# Side-chain edits in an antibody Fv against a bacterial 4Fe-4S ferredoxin

The target is a bacterial 4Fe-4S ferredoxin, an iron-sulfur binding domain protein.

Target sequence, possibly one domain of the protein: MKYWRIPLDTDQIQVSKGIVYILEERCKGCGFCIEFCPRDVLEMARHYNVKGYHPPRVKKPEDCVNCHYCETICPDFAIYSVEAPAEPKPSEL

Starting Fv: VH: QVQLVQSGAEVKKPGASVKVSCKAFGYTSTSRVVHWVRQAPGQGLEWVGWILSYLGGTNYAQKFQGRVTMTRDTSISTAYMELSRLRSDDTAVYYCARPDLSRPLTLIWGQGTMVTVSS VL: DIQMTQSPSSVSASVGDRVTIACRASESINNFLNWYQQRPGKAPQLLIYAASSLQSGVPSRFSGSGSGTDFTLTINSLQPEDFATYYCQQSKLISLTFGGGTKLEIK

The predicted pose of the binder on its target:
Amino acid sequence: MKYWRIPLDTDQIQVSKGIVYILEERCKGCGFCIEFCPRDVLEMARHYNVKGYHPPRVKKPEDCVNCHYCETICPDFAIYSVEAPAEPKPSEL
Amino acid sequence: QVQLVQSGAEVKKPGASVKVSCKAFGYTSTSRVVHWVRQAPGQGLEWVGWILSYLGGTNYAQKFQGRVTMTRDTSISTAYMELSRLRSDDTAVYYCARPDLSRPLTLIWGQGTMVTVSS
Amino acid sequence: DIQMTQSPSSVSASVGDRVTIACRASESINNFLNWYQQRPGKAPQLLIYAASSLQSGVPSRFSGSGSGTDFTLTINSLQPEDFATYYCQQSKLISLTFGGGTKLEIK
């Protein structure tokens, strides 16, 4: 059963939510993940990583839908998403 | 709200080239992927490829490799699709489409550009 | 790389009928599926997104269901304006893949 369903919209089923993780040290700053994100979740960071590139950063984490577009397009394997927890958990994710 | 406006209908001879434009109007989210999709008369929708409207990277469906070129002009928020060595079976309506931020994983479509290839 | 198989390719029906259109993906696309309605000479119009969510302004006689690989569009009590072609489209991958379409014709 989908945990995102809003009771007042009984016939609507919302998409999954995701959490984006960025392995900055792998990133070479191509910007593809930022432009491909269909939800505008990412932006170019102002800081440099250890290789001298601007990595992506998450600007709108609430809008991620766990589509995996960012990890699919990344040539450096520097970004991915996982499904956000559907139920509250006191433990770490 | 982003609106996509495409160039007008074209009539071409076999062997010629056609270049269709897609101009984005609205908010500053012009730096999104632009897809091109075509539909021959009485047929289904066929993906041609995509272009990154800011960075310029492209990916074309294998069927169109070597005949399609996608470009853009960021100063006027316009994407282009050029199809060369036209054949009669390239007769179709050509659509551009971009992500719609208001709905998960959906698209905003241009109005379509009819390209007719006839002798 | 995902194949979308849509059935039937056409259906004849009368006003008031209930019609069901199927769409199958060659691999799981979770609920990343859109349905479009297309009238002759017009661009496709979004009808349903995320498998089952109705686009604003779409009548409640339309419904979508399914997840994974098997999806269904249902139209309850057909109206004259519903005679059009319907497409499913996967949105899991960056490249777009469409079903072959279902033409809904008046009987």

Numbering is sequential along each chain. Binder residues carry the label VH or VL, and unlabelled residues belong to the target.

The site includes a helix bearing Phe32, Glu35 and Phe36, the following loop with Pro38, Arg39 and Asp40, and a largely nonpolar patch around Val65, Cys67 and Tyr69. All structures and effects on binding here are computed, so they are plausible guesses rather than measurements. Each mutant is built on and compared with the reference, the best design so far.

## 1. VH Ser102→Glu

Here VH Ser102→Glu is examined. Predicted binding is essentially unaffected by it. The CDR-H3 serine only grazes target Arg39, and so does the glutamate, which forms no salt bridge despite its complementary charge. Next door, VH Leu101 loses its packing against target Asp40. The starting design remains the reference.

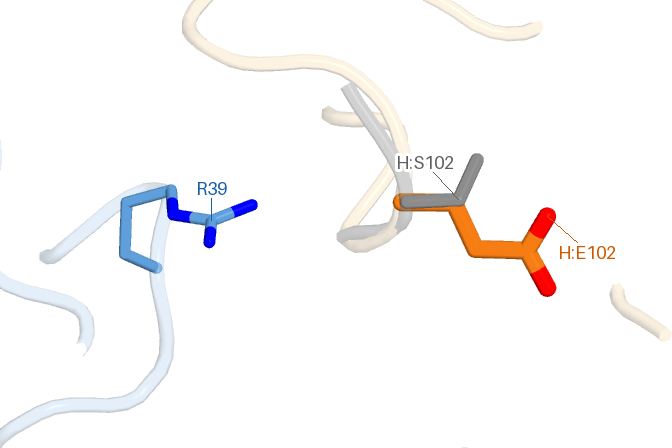
VH Ser102→Glu beside target Arg39, with the old side chain gray, the new one orange and the target blue. Only one of the repeated predictions is pictured each time, with dashes for its possible hydrogen bonds; the discussion ignores those that don't recur across predictions.

## 2. VH Arg32→His + VH Trp50→Met + VH Tyr54→Lys

When introduced together, these edits are predicted to impair binding severely. In the reference, VH Arg32 forms a salt bridge with target Asp40, VH Trp50 rests against Phe36, and the VH Tyr54 backbone hydrogen-bonds to Glu35. The mutant cannot be placed reliably on the target. Losing the ion pair or the broad aromatic surface could matter, but the effects cannot be separated. The edits are dropped.

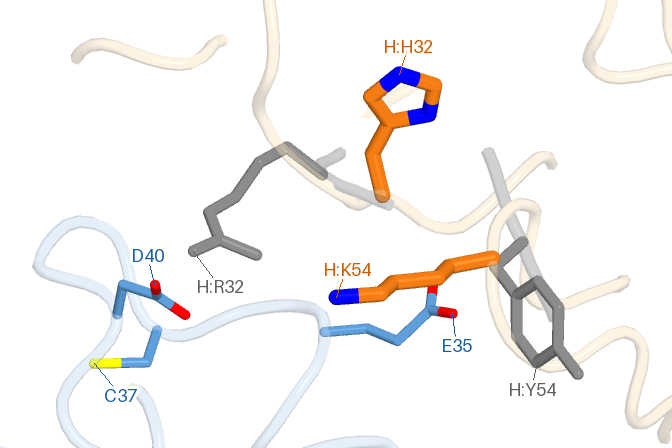
VH Arg32→His and VH Tyr54→Lys with target Glu35, Cys37 and Asp40.

## 3. VH Ser31→Glu + VL Asn31→Trp

For this mutant, we'd expect binding to be much weaker than the reference's. Both original residues make only glancing contact, VH Ser31 with target Glu35 and VL Asn31 with Gln14 and Val15. No dependable pose emerges. The glutamate may be repelled by target Glu35, or the tryptophan may be too bulky for the rim of the site. Neither is kept.

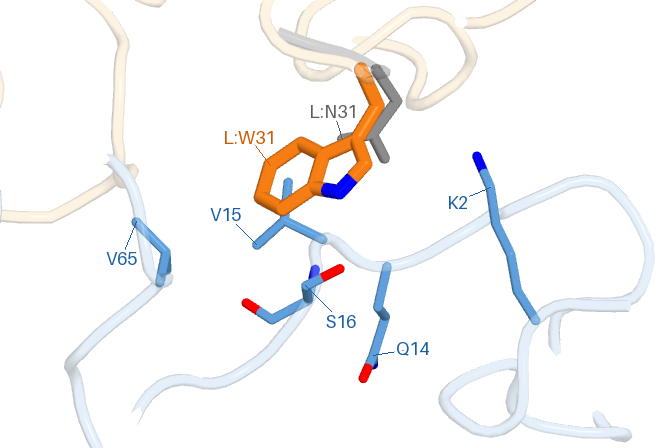
VL Asn31→Trp laid onto the reference pose, near target Gln14, Val15 and Ser16.

## 4. VH Arg32→Asn + VL Ile94→Leu

This mutant is predicted to bind more tightly than the reference. VH Arg32 gives up its salt bridge to target Asp40, while the asparagine lies against Glu35 and bonds with it backbone to backbone. In CDR-L3, VL Leu94 keeps the isoleucine's contacts with target Phe36 and Tyr69 and also reaches Thr72 and Ile73.

The pose shifts, and CDR-H1 gains hydrogen bonds from VH Thr30 to target Asp40 and from VH Ser31 to the Cys37 backbone. A closely fitted loop and wider nonpolar packing seem together to outweigh the salt bridge, though neither edit can be credited alone. The mutant becomes the reference.

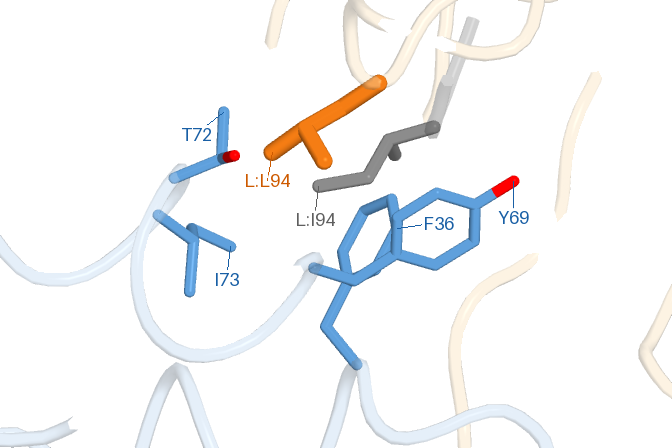
VL Ile94→Leu with target Phe36, Tyr69, Thr72 and Ile73.

## 5. VH Ser31→Ile + VH Leu52→Gln + VH Leu55→Asn

Here edits to CDR-H1 and CDR-H2 are examined together. Modelled binding is greatly diminished by them. In the reference, VH Ser31 hydrogen-bonds to the target Cys37 backbone, and the two leucines between them cover Gly31, Phe32, Glu35 and Phe36. The mutant's own contacts are uncertain. Isoleucine lacks the serine's hydroxyl, and polar amides probably cover the target's aromatic rings less well than leucines. The reference stands.

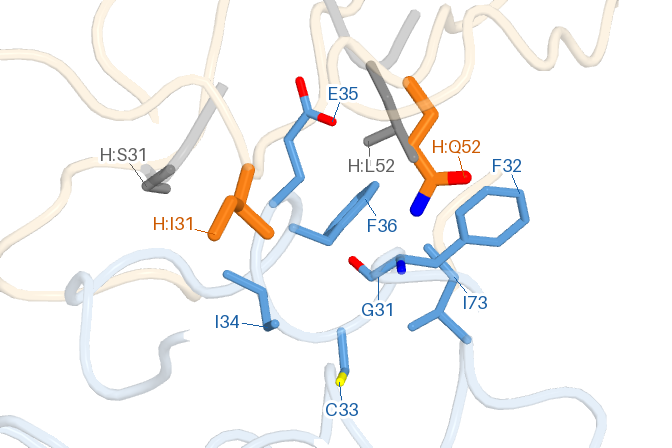
VH Leu52→Gln and VH Ser31→Ile laid onto the reference pose, with target Gly31 through Phe36 and Ile73.

## 6. VH Asn32→Arg + VL Phe32→Tyr + VL Leu94→Ile

When introduced into this binder, these edits impair predicted binding. Two of them undo mutant 4, and the pose shifts. VH Arg32 regains the salt bridge to target Asp40 in place of the asparagine's contacts with Glu35. VH Thr30 loses its bonds to Asp40, and VL Ile94 falls short of Ile73.

VL Tyr32 trades the phenylalanine's contact with target His68 for hydrogen bonds to the Val65 and Asn66 backbone, and the VL Leu93 backbone bonds to Tyr69. These gains apparently do not offset the losses, and nothing is carried forward.

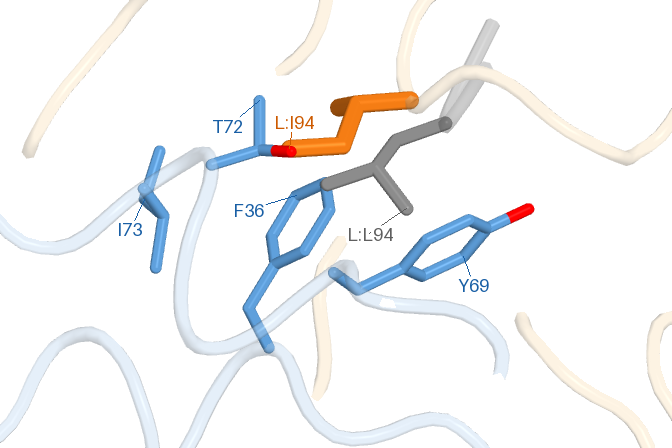
VL Leu94→Ile, with the reference laid onto the new pose, beside target Phe36, Tyr69, Thr72 and Ile73.

## 7. VH Arg103→Pro

For the VH Arg103→Pro mutant, we'd expect binding to be stronger than the reference's. The arginine only brushes target Arg39, and the proline makes no consistent contact, so the benefit looks indirect. VH Pro104 now packs against target Val65, while VH Leu101 loses contact with Asp40. Proline may stiffen CDR-H3 in a suitable shape, and removing a positive charge near Arg39 may also help. This mutant is the new reference.

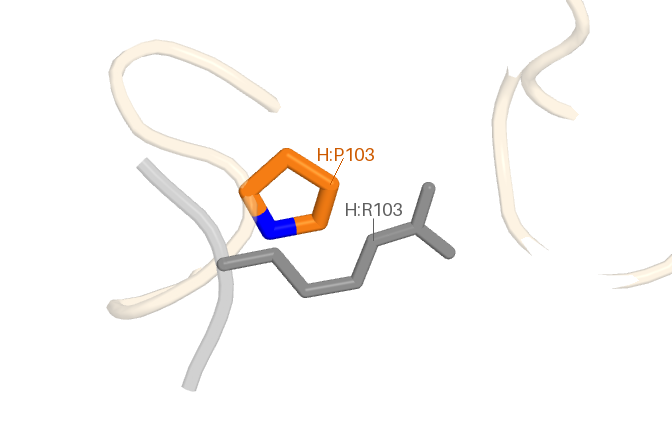
VH Arg103→Pro, with no target residue near enough to be drawn.

## 8. VH Trp50→Met + VH Leu105→Ile + VL Phe32→Leu

This mutant is modelled as binding far less tightly than the reference. Before the edits, VH Trp50 contacts target Phe36 and Ile73, VH Leu105 sits among Pro38, Val65, Cys67 and Tyr69, and VL Phe32 meets Cys67. Afterwards there is no trustworthy pose. All the replacements are hydrophobic, which suggests that size and shape also matter at one or more of these positions. The edits are discarded.

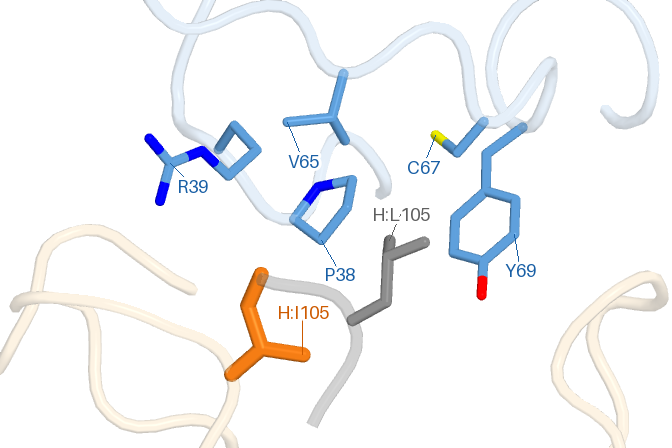
VH Leu105→Ile laid onto the reference pose, among target Pro38, Arg39, Val65, Cys67 and Tyr69.

## 9. VH Ser29→Arg + VH Ser102→Gly + VL Ser53→Met

Here three serines are replaced. Computed binding is about the same. VH Ser29 hydrogen-bonds to target Asp40, whereas the arginine forms a salt bridge with it and bonds to the Ile34 and Cys37 backbone. VH Gly102 turns a faint contact with Arg39 into a backbone hydrogen bond. VL Met53 loses the serine's packing against Ile13 and merely skims Gln12.

Target Glu35 gains contacts with VH Ser31 and VH Ser53 but loses those with VH Asn32. The changes seem to cancel, and the reference is unchanged.

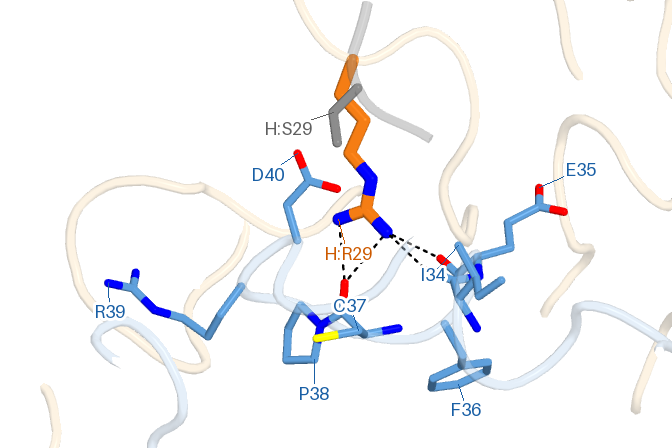
VH Ser29→Arg with target Ile34 through Asp40.

## 10. VH Leu101→Asp

When introduced alone, VH Leu101→Asp sharply impairs predicted binding. The leucine lies along target Arg39 and hydrogen-bonds to it through the backbone. Aspartate could in principle pair with that arginine, yet the mutant finds no convincing pose. It probably sacrifices nonpolar packing while bringing a negative charge close to target Asp40. Leucine stays.

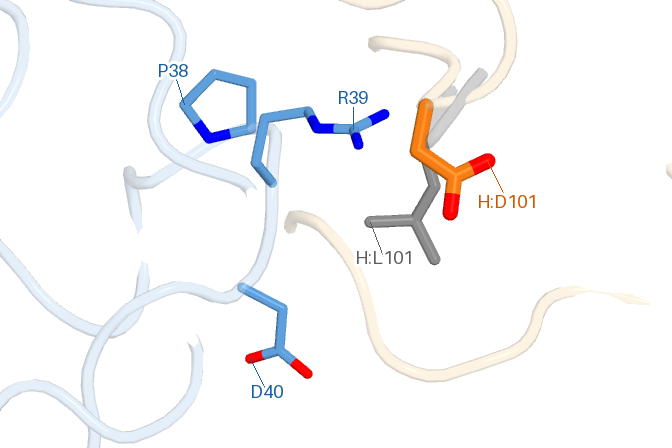
VH Leu101→Asp with target Pro38, Arg39 and Asp40.

## 11. VH Ser29→Arg + VH Asn32→Asp

For this CDR-H1 mutant, we'd expect far weaker binding than the reference's. The original residues engage target Asp40 and Glu35 respectively, and their replacements cannot be located with confidence. VH Arg29 is tolerated in mutant 9, albeit with other partners, so suspicion falls on VH Asp32, which would put a carboxylate against Glu35. Both edits are dropped.

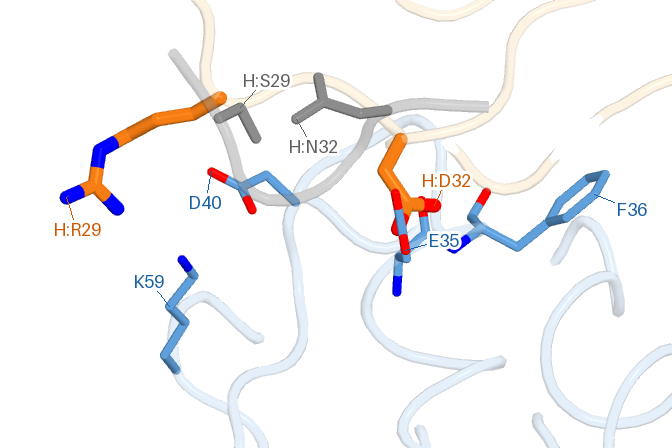
VH Ser29→Arg + VH Asn32→Asp laid onto the reference pose, with target Glu35, Phe36, Asp40 and Lys59.

## 12. VH Thr30→Gln + VH Ser102→Gly + VL Ser91→Thr

The complex with this mutant is predicted to be tighter than the reference's. VH Thr30 hydrogen-bonds to target Asp40. The longer glutamine holds Asp40 through its backbone, lies against Ile34 and Glu43, and hydrogen-bonds to Lys59. VH Gly102 again makes a backbone bond to Arg39, which the serine hardly reaches, and VL Thr91 preserves the backbone bond to Tyr69.

The glutamine's reach is a plausible explanation, but no mutant isolates it. All three edits enter the reference.

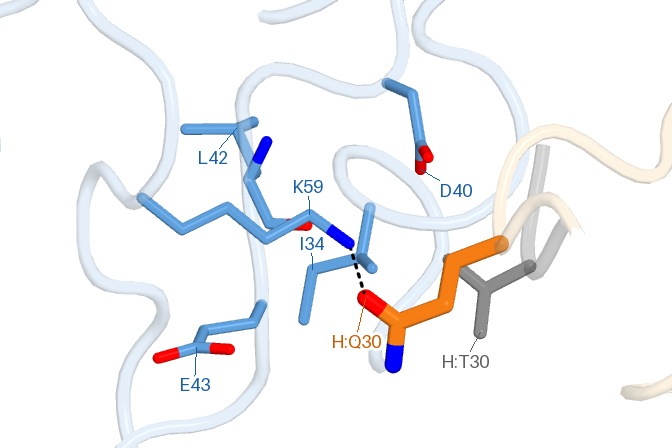
VH Thr30→Gln with target Ile34, Asp40, Leu42, Glu43 and Lys59.

## 13. VH Val33→Tyr + VH Tyr54→Lys + VH Pro99→Tyr

Here an edit in each VH CDR is examined. Predicted binding is greatly diminished. In the reference, VH Val33 touches target Phe36, VH Pro99 touches Pro38, and the VH Tyr54 backbone bonds to Glu35. The mutant's pose is unresolved. Tyrosines may overfill the spaces held by compact residues, although VH Lys54, also present in mutant 2, could contribute. None is retained.

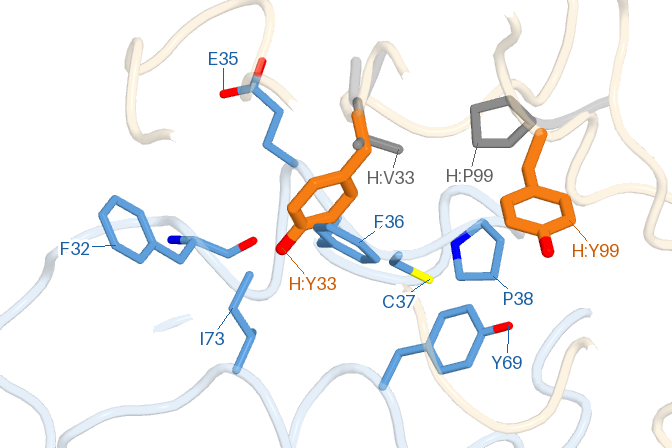
VH Val33→Tyr and VH Pro99→Tyr laid onto the reference pose, with target residues including Phe36, Pro38 and Tyr69.

## 14. VH Leu52→Trp + VH Asp100→Ala + VH Leu105→Met

When introduced into this binder, these edits are expected to impair binding heavily. VH Leu52 normally rests on target Phe32, Glu35 and Phe36, and VH Leu105 on Pro38, Val65, Cys67 and Tyr69. VH Asp100 has only marginal contact with Pro38 and Arg39. With no reliable pose, the cause is open: the new side chains may fit poorly, or the aspartate may help shape CDR-H3. The reference stands.

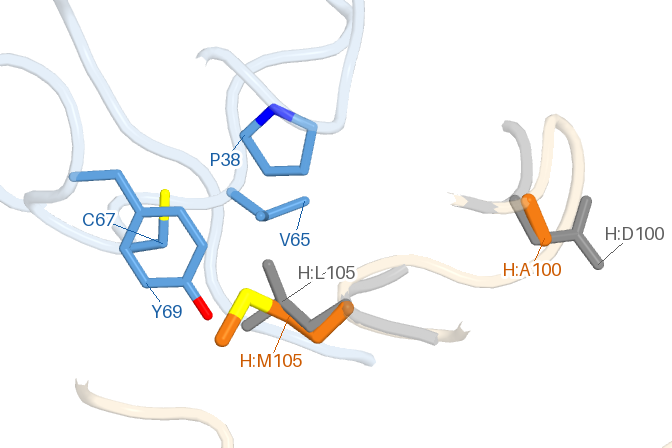
VH Leu105→Met and VH Asp100→Ala laid onto the reference pose, with target Pro38, Val65, Cys67 and Tyr69.

## 15. VH Pro99→Leu

For the VH Pro99→Leu mutant, we'd expect binding to be much weaker than the reference's. The proline sits against target Pro38, and replacing it alone is enough to leave the complex poorly defined. Leucine may be too large here, as tyrosine may be in mutant 13, or CDR-H3 may need proline's backbone constraint. Proline is kept.

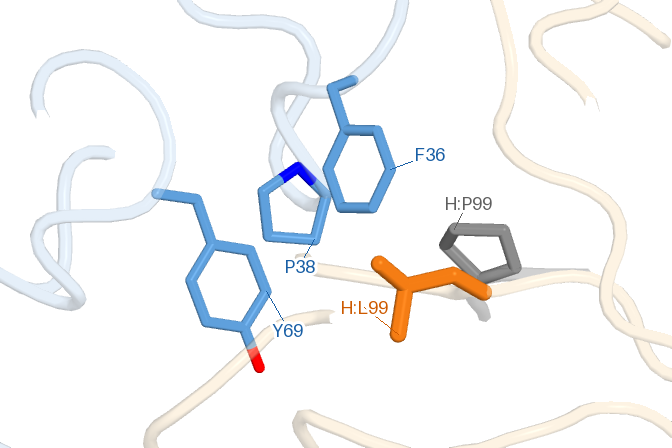
VH Pro99→Leu laid onto the reference pose, with target Phe36, Pro38 and Tyr69.

## 16. VH Asn32→Tyr + VL Leu94→Trp

This mutant is predicted to bind far less tightly than the reference. VH Asn32 fits against target Glu35, and VL Leu94 nestles among Phe36, Tyr69, Thr72 and Ile73. The aromatic replacements yield no credible pose, perhaps because one or both crowd an already close fit. Neither is adopted.

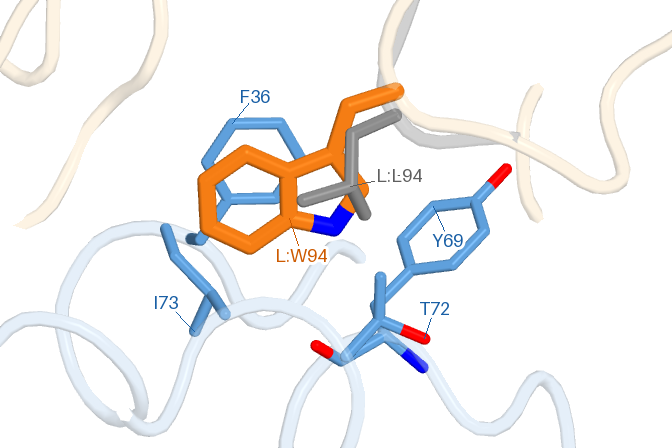
VL Leu94→Trp laid onto the reference pose, with target Phe36, Tyr69, Thr72 and Ile73.

## The final design and what the target wants

The best design is mutant 12, which differs from the start by VH Thr30→Gln + VH Arg32→Asn + VH Ser102→Gly + VH Arg103→Pro + VL Ser91→Thr + VL Ile94→Leu. Its predicted binding is far better than the starting Fv's, and its interface is modelled with confidence.

Final Fv: VH: QVQLVQSGAEVKKPGASVKVSCKAFGYTSQSNVVHWVRQAPGQGLEWVGWILSYLGGTNYAQKFQGRVTMTRDTSISTAYMELSRLRSDDTAVYYCARPDLGPPLTLIWGQGTMVTVSS VL: DIQMTQSPSSVSASVGDRVTIACRASESINNFLNWYQQRPGKAPQLLIYAASSLQSGVPSRFSGSGSGTDFTLTINSLQPEDFATYYCQQTKLLSLTFGGGTKLEIK

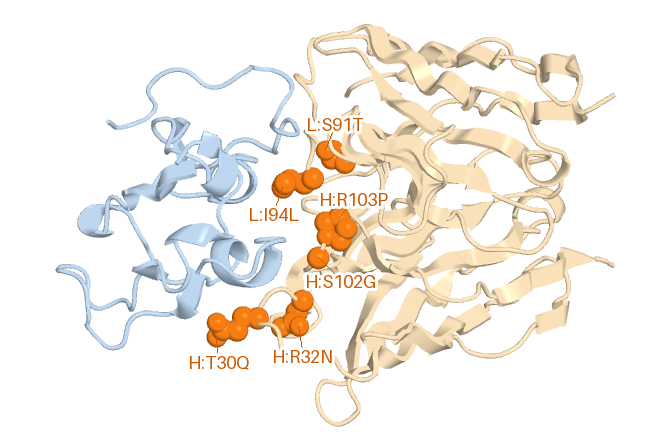
The final complex, with the target pale blue, the binder pale orange and the side chains that differ from the start as orange spheres.

The predictions favor a closely fitted nonpolar core. VH Leu52 and VH Leu55 cover the target helix around Phe32, while VH Val33, VH Trp50 and VL Leu94 surround Phe36. VH Pro99 and VH Leu105 meet Pro38, with the leucine extending to the Val65 and Tyr69 patch.

Along the target stretch from Glu35 to Asp40, they favor neutral polar side chains and backbone hydrogen bonds, supplied by VH Ser29, VH Gln30, VH Ser31, VH Asn32 and the CDR-H2 backbone. Near target Arg39, they favor leucine at VH 101 and proline over arginine at VH 103, while VH 102 accepts serine, glutamate or glycine.

They argue most directly against aspartate at VH 101 and leucine at VH 99. Less certainly, since the edits come in groups, they disfavor acidic residues facing target Glu35, polar replacements for the CDR-H2 leucines, and enlarged or reshaped side chains in the core.